Scientist: How does this minibinder sit on its target, a CENP-V/GFA domain-containing protein?

Target: MQAARTGGCACGHVRFRVKGEPIFVNNCHCRRCQQQTGSTGVVNAFYESDRVEVLQGRLTEHMLVSGSGGPHLICRCRECGTALWSIYPRLGRLGLGLRVGTFDEPDTFTPDAVIYTESAMPWVTFPEGIPRFEQTYDFRTLLPAERVQRMLALMAQREAGAS

Starting design: GKTDKELKREFDRAMVEAAQEFFRTGDPAAKDAFEAKAARILASLSAINRKKLEIYLRDYRGDIEDHERREREEQ

Folding the sequences together gives this model.
Amino acid sequence: MQAARTGGCACGHVRFRVKGEPIFVNNCHCRRCQQQTGSTGVVNAFYESDRVEVLQGRLTEHMLVSGSGGPHLICRCRECGTALWSIYPRLGRLGLGLRVGTFDEPDTFTPDAVIYTESAMPWVTFPEGIPRFEQTYDFRTLLPAERVQRMLALMAQREAGAS
Amino acid sequence: GKTDKELKREFDRAMVEAAQEFFRTGDPAAKDAFEAKAARILASLSAINRKKLEIYLRDYRGDIEDHERREREEQ
């Protein structure tokens, strides 16, 4: 039985549900994440988009330039502005990076990696036992095989759409 | 002339500015201007870098269409 997780915006207008476990979870400390959240960074749980269902409410989208270049969409509650997920250039709309803090039980997530530590605020400490990277990592070497295969399937879909 | 890195940054900035303006106002002028600029930048890039930005352009166009669809559904 696949675990189902739910979440939503701060005002309750948007509710969502996800199926199964994420492909990966990153705690990102890049400058863009710091600006976007007004905090130390962001924790995103990445899922195939077809695993994410909006149960109620309407979202709006804001586009920014990603820190690595390309379009980054932030998808927010239309009523209160809570950021629920991002659409990043690597996967486009095939994958959603859900803000872990918008889940009803955010403590059930553990990051696979802490990334962009080169721009982390100097008073921040990182959890023991979680790999850290000055920028990012190669998912093929970090993630278990089954999650690598999920990532490769999305990348293949993205390339097929480009041809 | 401009390097591929400079052209990619110009492309990304212009793309996002056009989308932001269109999402805010509904006025197509900025996105239409971006399409013309995008064509010029793509023509100037190496083949590898051109392919990458063509993927972003396709995504951008889909994002514009999705925005238009959502706005019609709210009427």

Colleague: The binder's helix 1 lies along the target strand carrying Met63, Leu64 and Val65. Helix 3 covers target Pro71 and Leu73 and forms salt bridges with target Glu61, Arg78, Arg93 and Arg158. All structures and effects on binding here are computed predictions, not measurements.

Scientist: If we introduce Phe23→Ile, should we expect the binder to improve?

Colleague: No, expect a steep decline. This helix 1 ring only grazes target Glu61, Met63 and Leu73, yet isoleucine leaves no reliable docking. Its reach may matter more than those light contacts suggest.

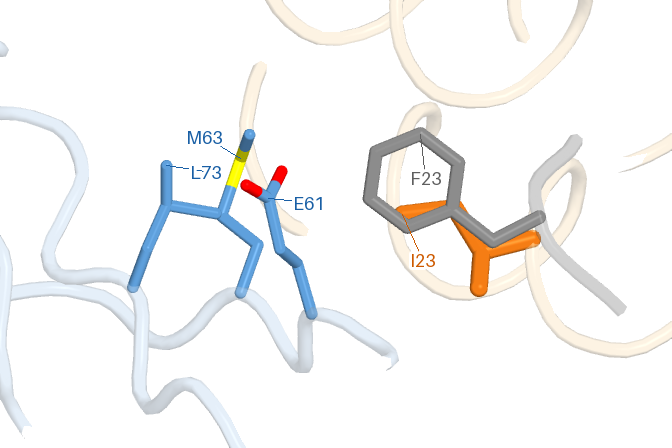
Phe23→Ile beside target Glu61, Met63 and Leu73, with the old side chain gray, the new orange and target residues blue. Each close-up shows one of several predicted models, with close polar atoms joined by dashes; the description keeps to bonds found in a majority of the models.

Scientist: Is binding predicted to be better with Tyr56→Val?

Colleague: No, worse. The helix 3 tyrosine rests on target Gly70, Pro71 and Pro89. Valine probably cannot span that surface, and the binder's placement becomes uncertain.

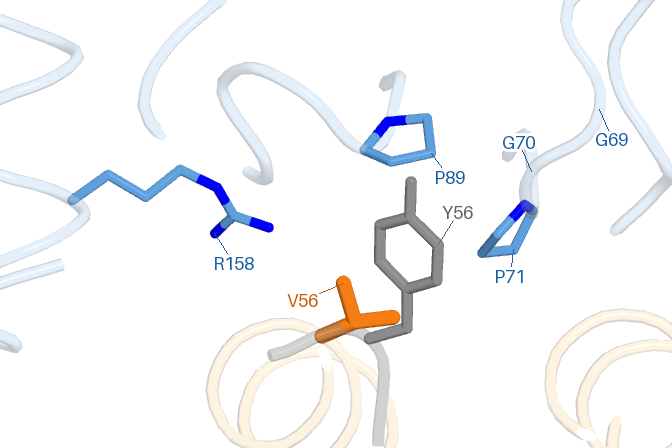
Tyr56→Val with target Gly70, Pro71 and Pro89.

Scientist: Is the Asp12→Ser design expected to bind worse?

Colleague: No, better, and it becomes the working design. In helix 1, aspartate touches target Val65 and Gly69 and hydrogen-bonds to the Gly70 backbone. Serine keeps target Gly69 and bonds to the Ser66 backbone instead. A small, neutral group may sit more easily among backbone carbonyls.

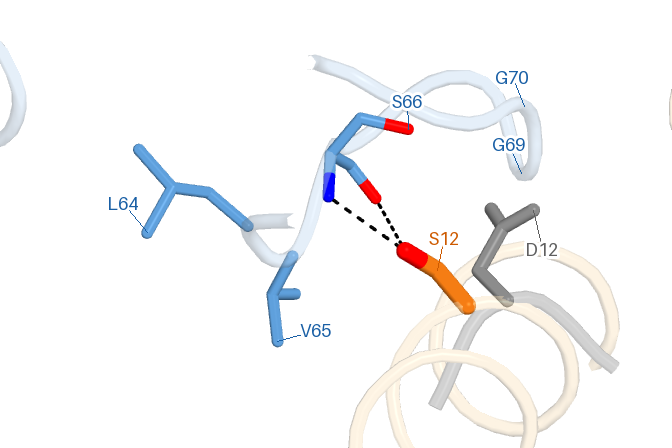
Asp12→Ser with target Val65, Ser66, Gly69 and Gly70.

Scientist: Should we expect Val16→Met to help?

Colleague: No, expect a large decline. Valine nestles against target Met63, Leu64 and Val65, while methionine yields no dependable pose. The longer chain may crowd helix 1 off the strand.

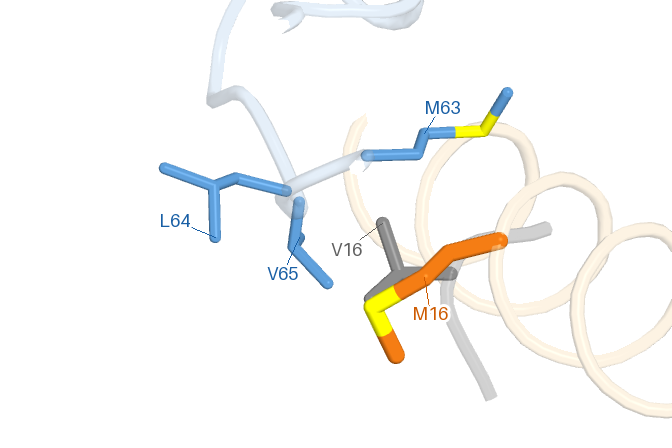
Val16→Met with target Met63, Leu64 and Val65.

Scientist: Does predicted binding get better with Met15→Leu?

Colleague: No, it is about the same, so methionine stays. Leucine gives up packing on target Met63 and Pro71, while binder Gln20 regains a hydrogen bond to the target backbone, possibly compensating.

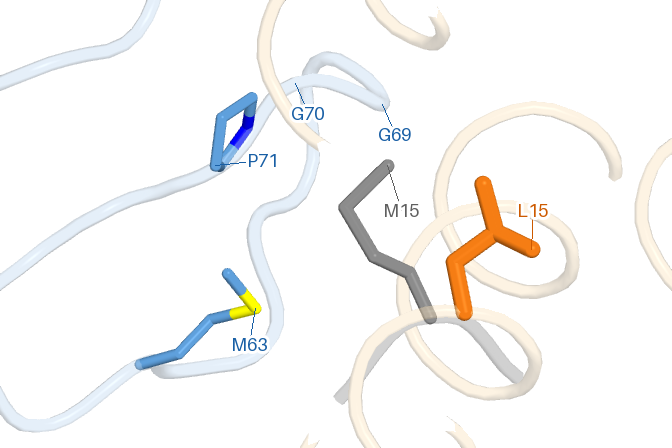
Met15→Leu with target Met63, Gly70 and Pro71.

Scientist: Is Arg9→Gln with Asp63→His predicted to bind worse?

Colleague: No, better, and both mutations are carried forward. Binder position 9 lets go of target Val65. In helix 3, histidine trades aspartate's salt bridge to target Arg93 for packing on target Met63, Pro71, Leu73, Ile87 and Arg93. A ring plausibly suits this largely nonpolar patch, though this design cannot separate the two mutations.

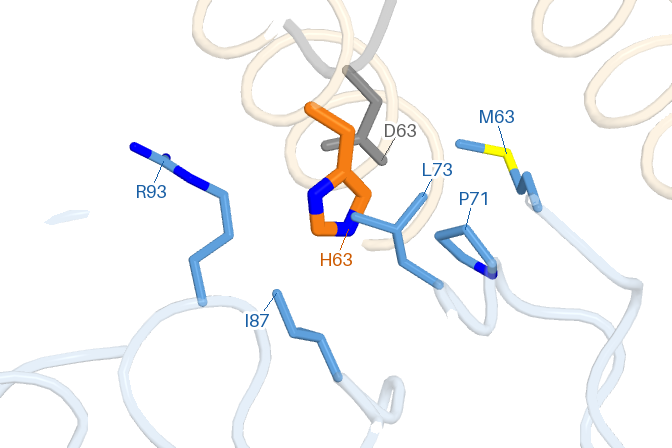
Asp63→His with target Met63, Pro71, Leu73, Ile87 and Arg93.

Scientist: If we introduce Ala19→Val and Ile55→Leu, should we expect improvement?

Colleague: No, expect a sharp decline. Binder position 19 still touches target Met63, and 55 remains peripheral near target Arg158, but binder Gln20 loses its hold on the strand. Valine may wedge helix 1 away, although either mutation could be responsible.

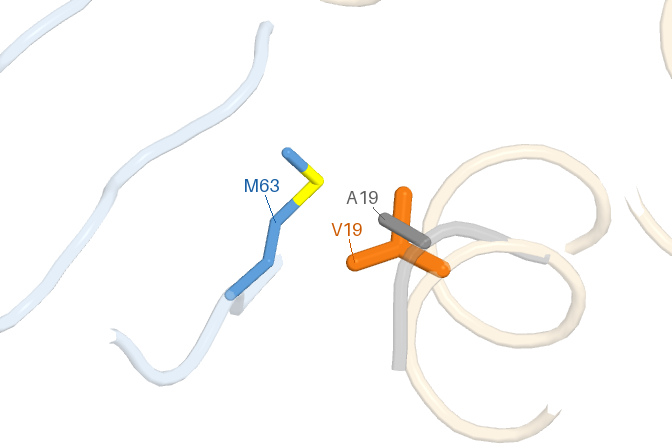
Ala19→Val with target Met63.

Scientist: Is modelled binding better with Val16→Met plus Lys52→Tyr?

Colleague: No, far worse, with no trustworthy pose. The lysine only brushes target Ser68, whereas the valine sits squarely on the strand. Methionine's poor showing alone makes it the likelier cause.

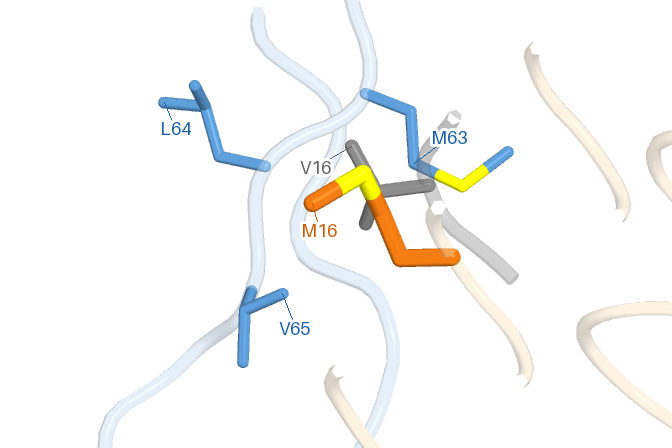
Val16→Met beside target Met63, Leu64 and Val65.

Scientist: Is the Ala19→Phe design expected to bind worse?

Colleague: Yes, much worse. The ring reaches beyond target Met63 to Glu61 and Leu73, but binder Phe23 loses its packing on target Met63 and Leu73. The two rings, a helical turn apart, seem to compete for one surface.

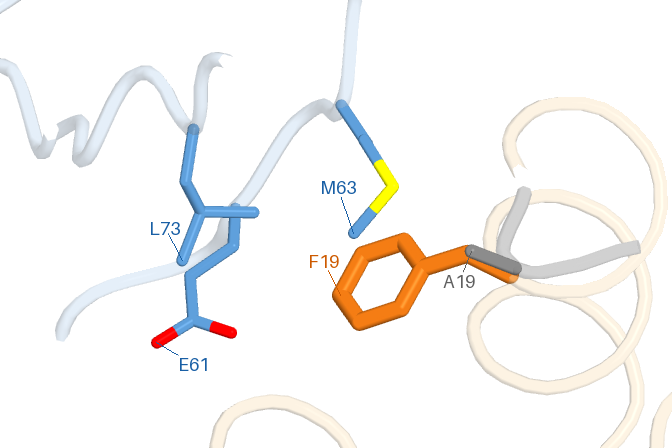
Ala19→Phe with target Glu61, Met63 and Leu73.

Scientist: Should we expect a gain from Met15→Phe?

Colleague: No, expect a large loss. Methionine lies on target Gly70 and Pro71, whereas phenylalanine meets target Met63 and the binder shifts, taking its Ala19 off that residue. Since leucine is tolerated, the ring's rigid bulk is the probable trouble.

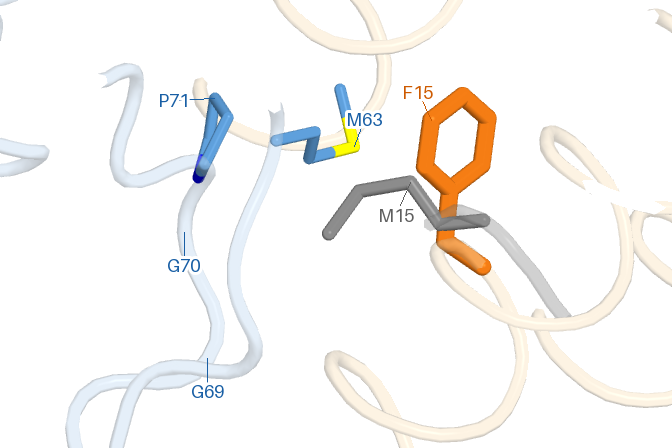
Met15→Phe with target Met63, Gly70 and Pro71.

Scientist: Does predicted binding improve with Arg58→Leu and Asp59→Val in helix 3?

Colleague: No, it is far worse. Leucine removes a like charge near target Arg158 but finds no lasting contact. Valine packs against target Pro71, Leu73 and Gly92, giving up the salt bridge to Arg158. That loss may outweigh the new packing, but neither mutation is tested alone.

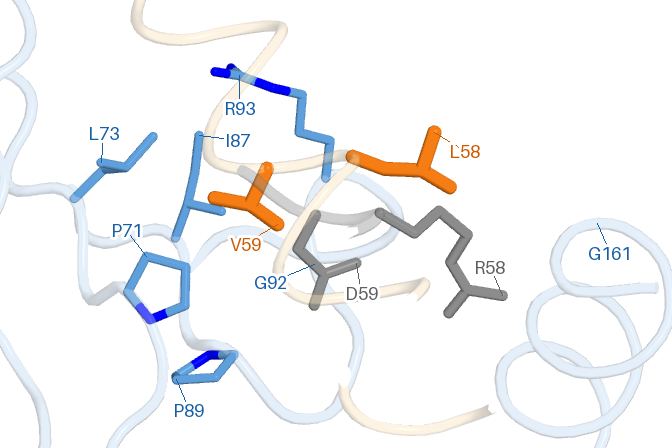
Asp59→Val and Arg58→Leu with target Pro71, Leu73, Gly92 and Gly161.

Scientist: Is the Glu74→Asp design predicted to bind worse?

Colleague: No, about equally, and glutamate is kept. At the end of helix 3, either acid pairs with the target's Arg58 and Arg78, suggesting that charge matters more than length here.

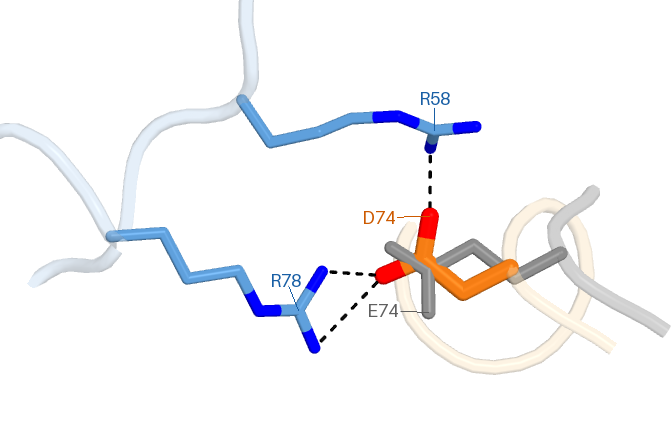
Glu74→Asp with target Arg58 and Arg78.

Scientist: If we introduce His63→Asn, should we expect improvement?

Colleague: No, expect a decline. Asparagine still touches target Met63 and Leu73 and hydrogen-bonds to Arg93, but misses Pro71 and Ile87. This isolates the position and suggests that histidine's broader coverage is useful.

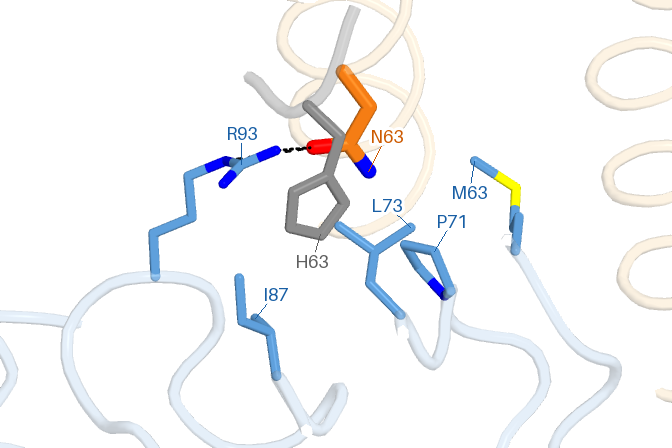
His63→Asn with target Met63, Pro71, Leu73, Ile87 and Arg93.

Scientist: Is computed binding better with Arg13→Pro and His67→Tyr?

Colleague: No, much worse. Arginine only skims target Val65, histidine hydrogen-bonds to target Glu61, and neither replacement holds a contact. Proline may also distort helix 1, since neighboring Ser12 loses its grip on target Val65 and Gly69. Both mutations could contribute.

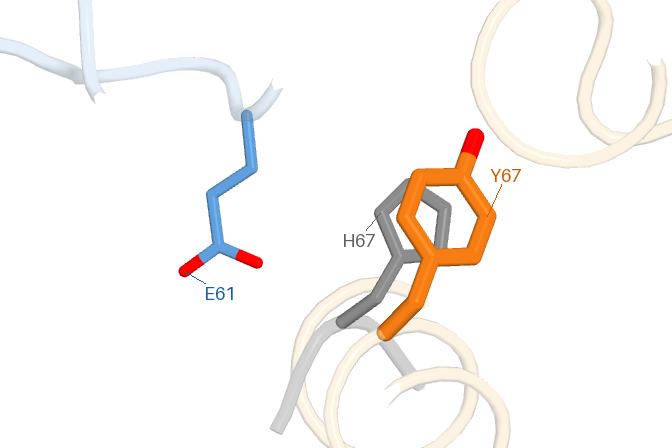
His67→Tyr with target Glu61.

Scientist: Is Val16→Met alone, on the present working design, expected to bind worse?

Colleague: Yes, far worse. Valine's packing along target Met63 to Val65 again gives way to an uncertain pose, so the space apparently remains tight.

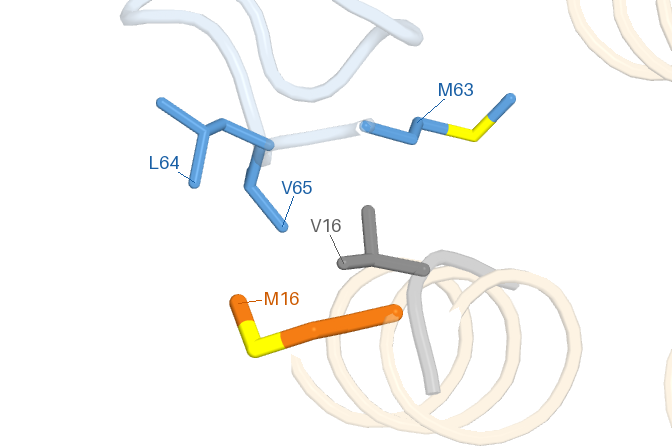
Val16→Met laid onto the earlier design's pose, with target Met63, Leu64 and Val65.

Scientist: Should we expect Tyr60→Leu to improve the binder?

Colleague: No, expect a major decline. Tyrosine leans from helix 3 onto target Met63, and with leucine no convincing complex emerges. Aromatic rings pair well with methionine's sulfur, so hydrophobicity alone may be insufficient.

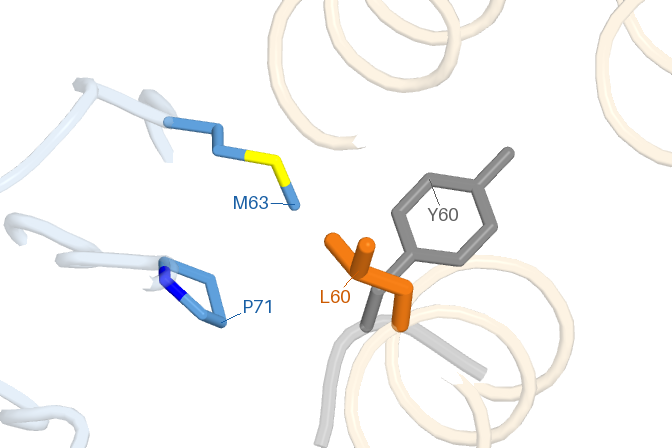
Tyr60→Leu with target Met63 and Pro71.

Scientist: Is binding predicted to be better with Gln20→Asn?

Colleague: Yes, far better, and this becomes the working design. Both amides hydrogen-bond to the backbone of target Met63, but asparagine packs against that residue instead of target His62. The shorter chain may hold the bond with less flexibility to lose, though so modest a contact change hardly explains the size of the gain.

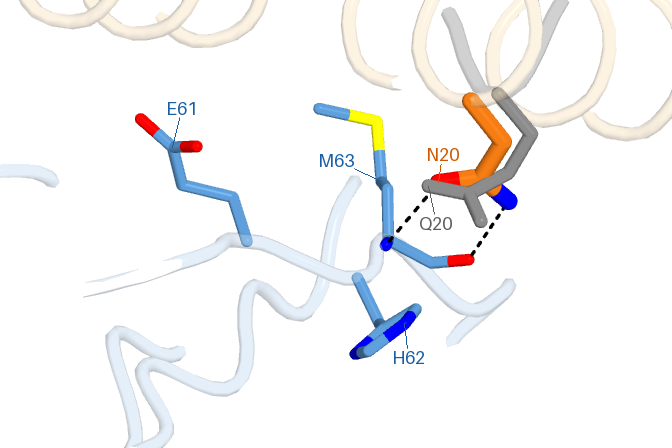
Gln20→Asn with target Glu61, His62 and Met63.

Scientist: Is the Phe23→Leu design expected to bind worse?

Colleague: Yes, much worse. Phenylalanine now rests on target Glu61 and Leu73, while leucine scarcely reaches Glu61. Binder His67 also loses its hydrogen bond to that glutamate. As with isoleucine, a smaller aliphatic chain seems unable to replace the ring.

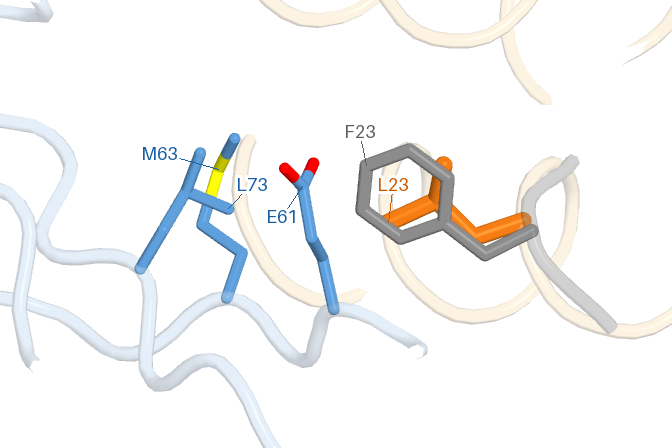
Phe23→Leu with target Glu61, Met63 and Leu73.

Scientist: Which design comes out best overall?

Colleague: The one carrying Arg9→Gln, Asp12→Ser, Gln20→Asn and Asp63→His. It is predicted to bind far better than the start, with a confidently modelled interface.

Final design: GKTDKELKQEFSRAMVEAANEFFRTGDPAAKDAFEAKAARILASLSAINRKKLEIYLRDYRGHIEDHERREREEQ

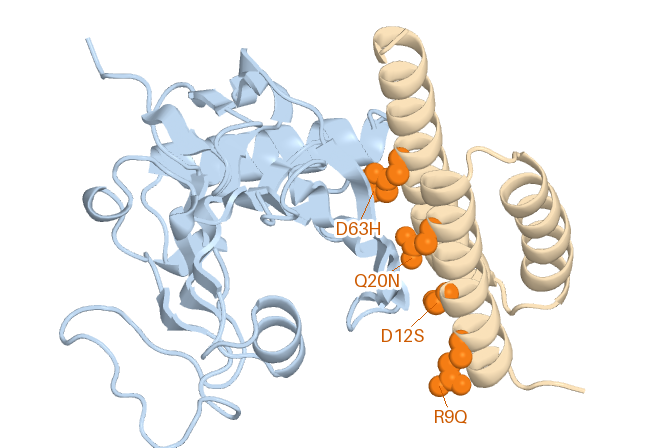
The final complex, with the target pale blue, the binder pale orange and side chains that differ from the start as orange spheres.

Scientist: So what does this target want from a binder?

Colleague: The predictions favor compact side chains where helix 1 meets the target strand: binder Val16 and Ala19 for close packing, and Ser12 and Asn20 for hydrogen bonds to the backbone. Around target Met63, Pro71 and Leu73 they favor rings, supplied by binder Phe23, Tyr56, Tyr60 and His63.

At the rim, the favored design matches charges, with binder Asp59, Asp66 and Glu74 facing target arginines and binder Arg70 facing target Glu61, alongside a hydrogen bond from binder His67. Their individual worth is less certain, and either acid serves at position 74.

The predictions argue against lengthening binder position 16, enlarging 19, putting phenylalanine at 15, or trading the interface rings for smaller side chains. More tentatively, they also disfavor proline within helix 1 and losing the salt bridge to target Arg158.